# A nanobody against an SseB N-terminal domain-containing protein

The target was an SseB protein N-terminal domain-containing protein from Actinomycetes, possibly a single domain of it.

Target sequence: MDAKTYAAVTEVCARLAGRLPDDTLSTLREHYAAGEWDLADGTLLLNLAYEHVAVTREELDLIRSFLGDPDSPELNSLLVVAEAPLPAYQFSPGGPAGAADPSRADHLLAAEARGFGGQGLRRAWRTPFDGAPDGAAWVYVVPLAGDADELKAFSGLSSRLWSTLREKWPIEVVGEGRSLPPYQAAALAAARPVPAA

Starting nanobody, numbered sequentially along the chain: QVQLVESGGGLVQAGGSLRLSCAASGAISNIKQVTWFRQAPGKEREFVAAVMWDGTLSTYLPSVKGRFTISRDNAKNTVYLQMSSLKPEDTAVYYCGGFVRSRGPGRGGRYYWGQGTQVTVSS

None of these binders was made or assayed, so every structure and binding effect here is a prediction.

## CDR2 and the base of CDR3

We began with A50N and L57P, which, it would seem, left predicted affinity far below that of the reference, our best design so far and at this point the starting one. In the binder's CDR2, A50 had grazed the target's L46, while L57 lay against its A49 and Y50. The variant could not be placed with confidence. Proline may have distorted the loop, or asparagine may have suited the greasy surface poorly.

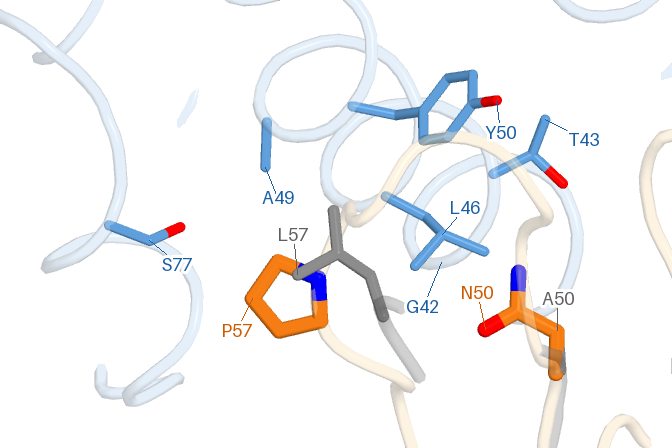
L57P and A50N laid onto the earlier design's pose near target L46, A49 and Y50, with old side chains gray, new ones orange and target residues blue. Each close-up shows one of several predicted models, with close polar atoms joined by dashes; the text follows the consensus of the predictions, so the two can differ.

With F99Y and R101K, the modelled association deteriorated sharply. In CDR3, F99 had rested on the target's D23 and T27, and R101 had formed a salt bridge with D23. Both edits looked conservative, adding a hydroxyl and keeping a positive charge, yet no reliable complex emerged. The contacts offered no clear explanation.

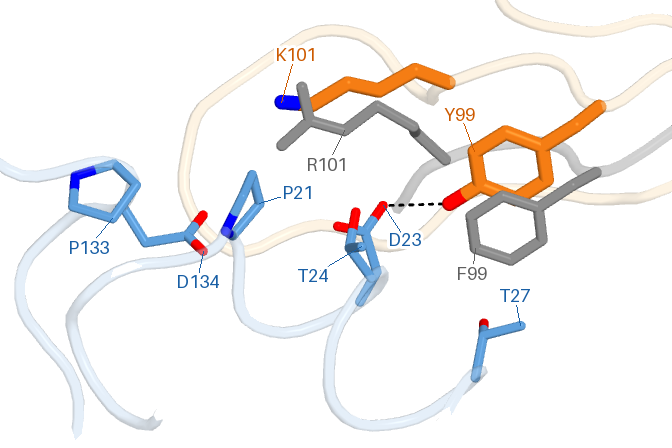
F99Y and R101K beside target D23, T24 and T27.

Given D54I alone, the model expected greatly diminished binding. This CDR2 aspartate had only brushed the target's Y50, so its contacts hardly explained why the variant found no dependable fit. Aspartate often stabilizes tight turns, and perhaps the branched isoleucine could not take over that job.

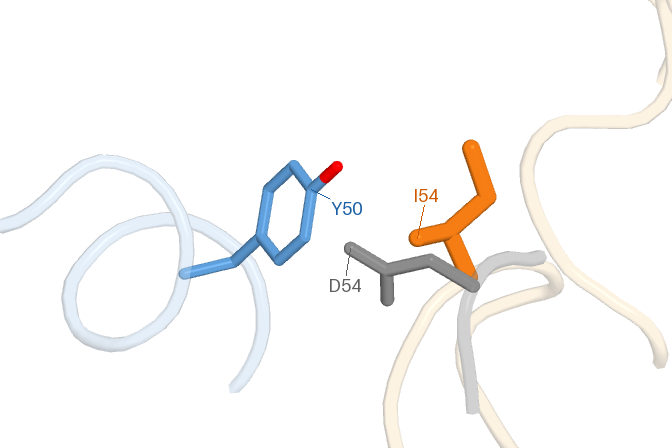
D54I next to target Y50.

As for M52L, the binder was predicted to hold the target much more loosely. M52 of CDR2 had nestled against the target's L46 and Y50, and with leucine the placement became uncertain. Both side chains are hydrophobic, so shape was the likely issue: slender, flexible methionine can settle where a forked side chain cannot.

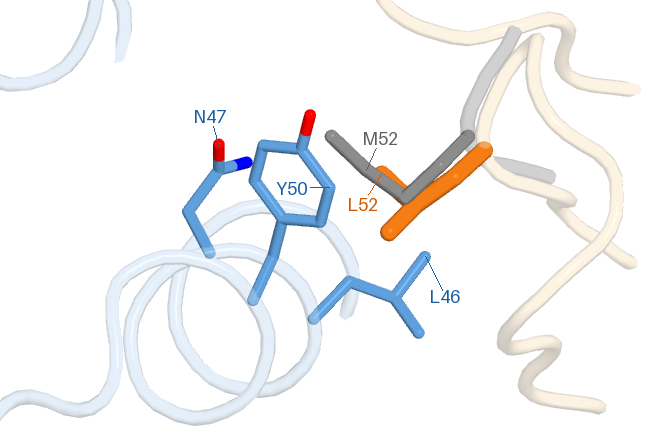
M52L beside target L46, N47 and Y50.

The predicted effect of A50L with L57N was far weaker binding, with no trustworthy arrangement of the two proteins. Leucine may have crowded the space where the binder's alanine approached target L46, while asparagine would have made a poorer cover for target A49 and Y50. Either could have been responsible.

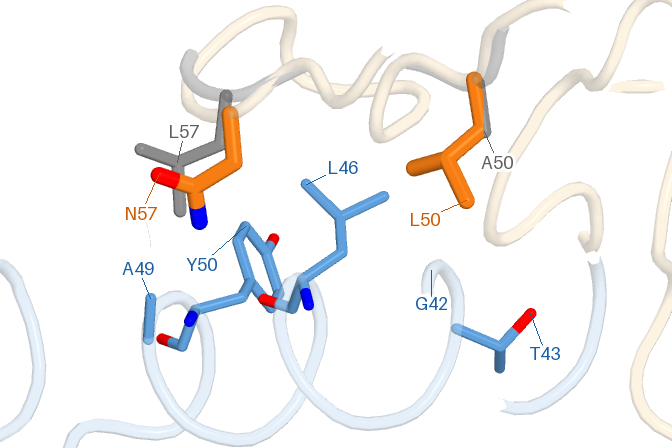
L57N and A50L laid onto the earlier design's pose near target L46, A49 and Y50.

## CDR1 and CDR2 along the target's helices

The binder bearing K32G fell far short of the reference in the prediction. This CDR1 lysine had hydrogen-bonded to the target's T24 and N47 and paired with its E51. Glycine has no side chain to do any of that, which plausibly explained why the model could no longer settle on a complex.

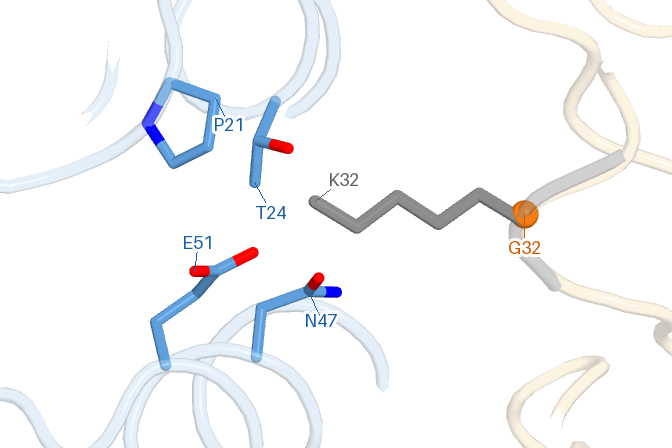
K32G laid onto the earlier design's pose near target T24, N47 and E51.

It would seem that L57I with S58G left predicted affinity much lower, and the binding geometry in doubt. Isoleucine kept the greasy character that had suited target A49 and Y50, but moved the branch closer to the backbone. Next door in CDR2, S58 had only skimmed target L46 and E74, though glycine there could have loosened the strand.

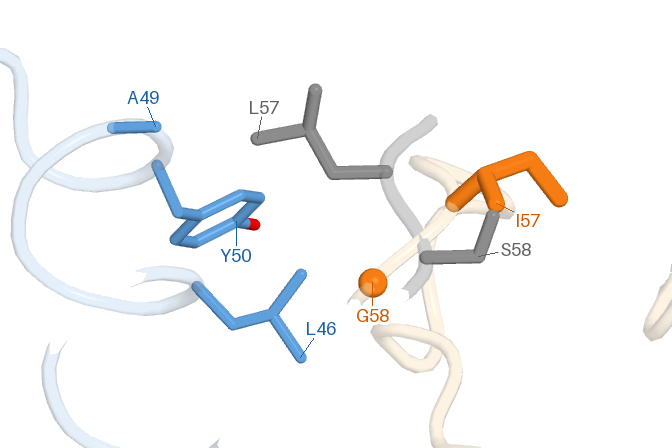
L57I and S58G laid onto the earlier design's pose near target L46, A49 and Y50.

With K32P and G108K, the computed association deteriorated severely, leaving no credible pose. Proline, like glycine before it, could offer no charge to the target's E51. In CDR3, lysine added bulk and positive charge where G108 had been just within reach of target W162 and K168. We could not separate the two effects.

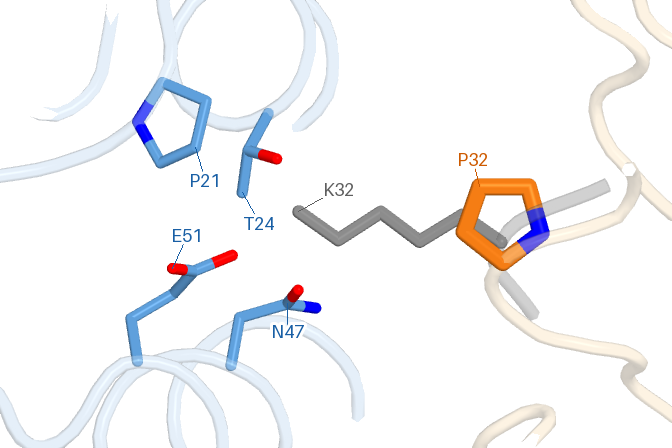
K32P laid onto the earlier design's pose near target T24, N47 and E51.

## The CDR3 tip and its partner loops

Given T59P and G106A, the model expected much poorer binding and could not position the binder reliably. T59 in CDR2 had lain against target G42, L46 and E74, hydrogen-bonding to the glutamate, and proline lacks the hydroxyl for such a bond. G106 in CDR3 had made a backbone-to-backbone hydrogen bond with target K168, possibly in a conformation that alanine resists.

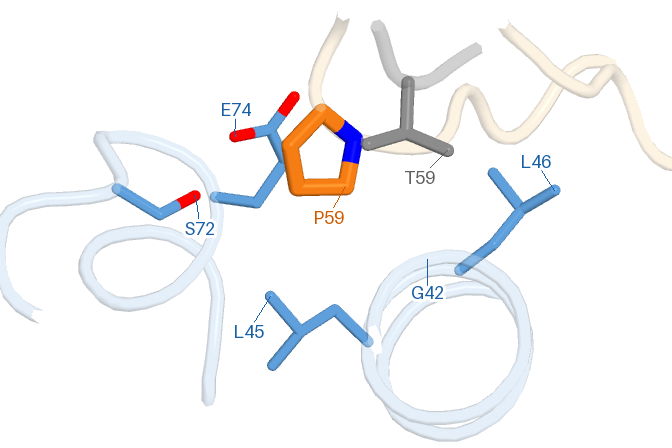
T59P laid onto the earlier design's pose near target G42, L46 and E74.

As for M52I with P105V, the predicted grip was far looser, and no convincing complex formed. Isoleucine put another branched side chain where methionine had met target L46 and Y50, echoing the leucine result. But valine also removed the rigid CDR3 proline ring that had leaned on target W169, so the cause remained open.

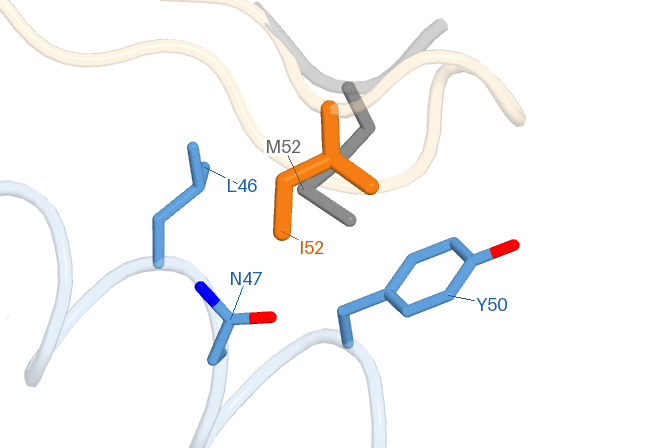
M52I laid onto the earlier design's pose near target L46, N47 and Y50.

The computed effect of K32R with M52L was much weaker binding, again without a secure placement. Arginine preserved the charge that had faced target E51, while leucine disturbed the side chain facing L46 and Y50. Since M52L had been enough by itself to produce such a result, we learned little about the arginine.

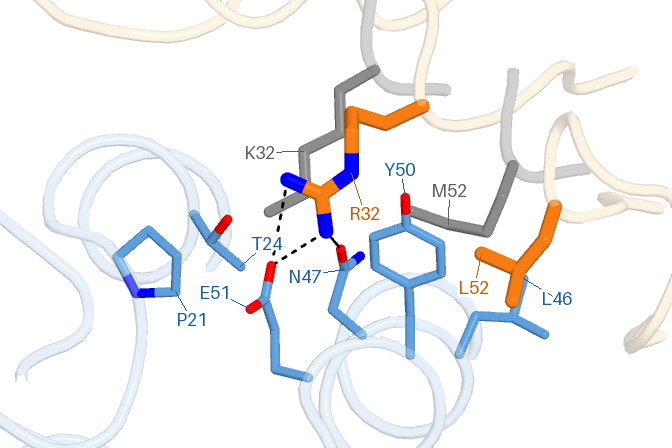
K32R and M52L beside target L46, N47, Y50 and E51.

The binder bearing G104S and G108R underperformed the reference by a wide predicted margin, and its pose was unresolved. Both CDR3 glycines had sat at the fringe of target K168, with G108 also near W162. Such faint contacts explained little. The loop may have needed glycine's flexibility, or arginine may have been unwelcome near the target's lysine.

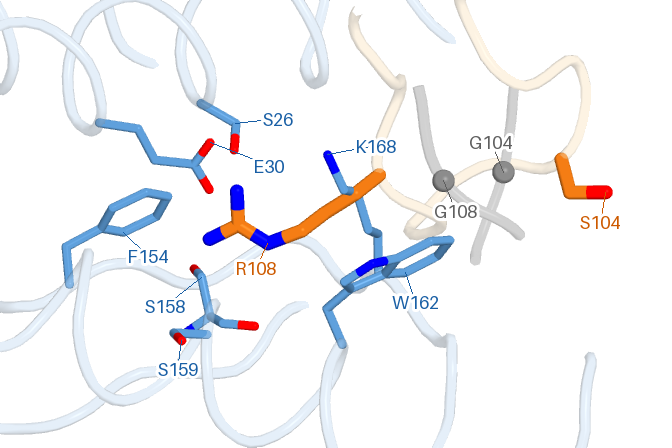
G108R and G104S laid onto the earlier design's pose near target W162 and K168.

It would seem that K32R with R107F left predicted affinity far higher, and this variant became the reference. R32 kept the salt bridge to target E51 and gave up lysine's hydrogen bonds to T24 and N47, lying against the target's Y50 instead. Arginine's flat, charged end is well suited to meeting both an acid and an aromatic ring.

In CDR3, R107 had hovered near the target's R166 and K168, so phenylalanine may have relieved a repulsion between like charges. F107 made a backbone-to-backbone hydrogen bond with K168, while G106 lost its own, and the binder's T35 gained contact with target L39. Neither edit was tried alone, so the credit belonged to the pair.

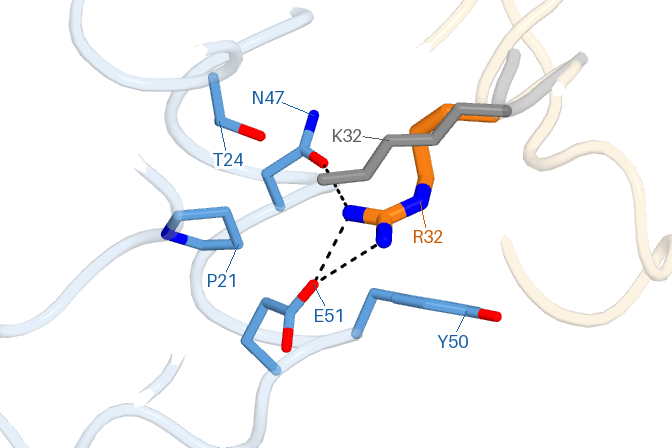
K32R beside target T24, N47, Y50 and E51.

## Side chains of CDR2 and CDR3

With L57M, the modelled association deteriorated, and the reference kept its leucine. Methionine covered the same target residues, A49 and Y50, so the contacts did not explain the drop. Leucine's more compact, less mobile side chain may simply have fitted better.

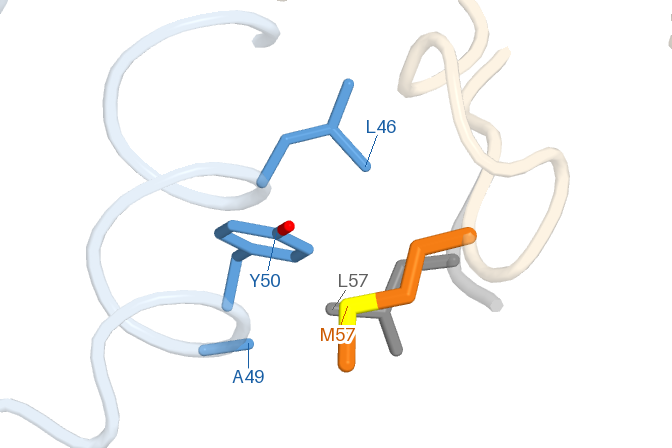
L57M beside target L46, A49 and Y50.

Given R110Y, the model expected improved binding, and the edit was carried into the reference. R110 in CDR3 had rested against the target's W162, and tyrosine kept that contact while also reaching K168. A neutral aromatic ring can lie along both a tryptophan and a lysine's hydrocarbon stem, which probably suited this spot better than another positive charge.

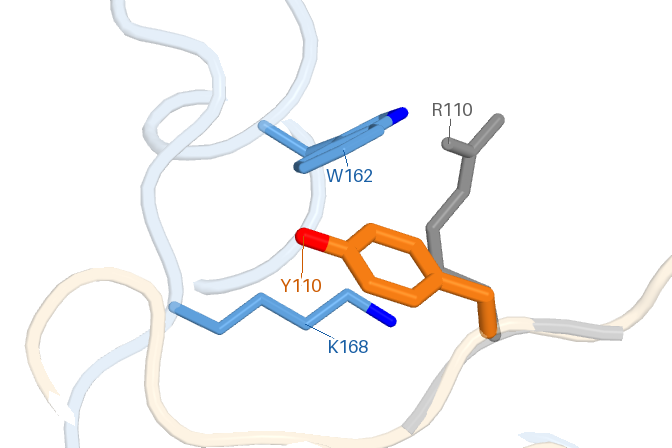
R110Y beside target W162 and K168.

As for F99L with R101L, the binder was predicted to hold the target more tightly, and both edits were kept. In the reference, F99 had touched target D23, T24 and T27, and the smaller leucine retained T24 and T27. L101 stayed against target P21 and D23 but surrendered arginine's salt bridges to D23 and D134. Nearby, the binder's Y111 gained contact with target L39.

Exposed salt bridges can be worth little once the cost of displacing water is paid, and snugger nonpolar packing may have outweighed them. We could not tell which leucine mattered more.

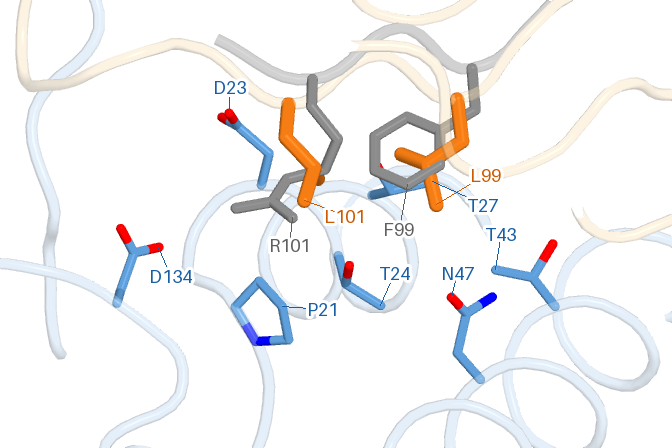
F99L and R101L beside target P21, D23, T24, T27 and D134.

## The whole interface

That variant was the best overall, carrying K32R, F99L, R101L, R107F and R110Y. It was predicted to bind far better than the starting design, with a confidently modelled interface.

Final sequence: QVQLVESGGGLVQAGGSLRLSCAASGAISNIRQVTWFRQAPGKEREFVAAVMWDGTLSTYLPSVKGRFTISRDNAKNTVYLQMSSLKPEDTAVYYCGGLVLSRGPGFGGYYYWGQGTQVTVSS

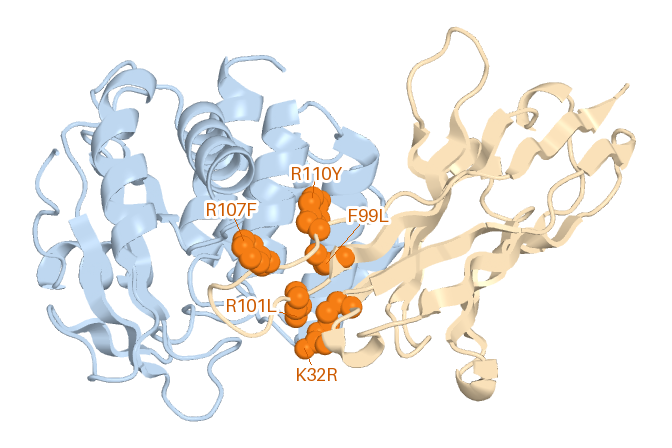
The final complex, with the target pale blue, the binder pale orange and the side chains that differ from the start as orange spheres.

So what did this target want? Along its helical stretch from D38 to E51, the predictions favored a long, positive side chain at binder position 32, with arginine meeting target Y50 and E51. They favored flexible methionine at 52 and leucine at 57 over the patch formed by target L46, A49 and Y50, and aspartate at 54 beside it.

Around that patch, the binder's Q33 hydrogen-bonded to target T43 and N47, and its T59 to E74. The binder's T35, F37, F47 and Y111 surrounded target L39, while its R45 paired with E36. Of these positions, only 59 was ever edited.

In CDR3, the predictions favored leucines at 99 and 101, taken together, against target P21, D23, T24 and T27. The binder's S102 hydrogen-bonded to D23, and its P105 rested on W169. Near the target's K168, aromatics were preferred to arginines at 110 and, alongside K32R, at 107, although neither was among the final model's main contacts.

The predictions argued against stripping the side chain from binder position 32, branching at 52, isoleucine at 54 and methionine at 57. More tentatively, because those edits came in pairs, they discouraged new prolines in CDR1 or CDR2, enlarging A50, and replacing the glycines at the tip of CDR3.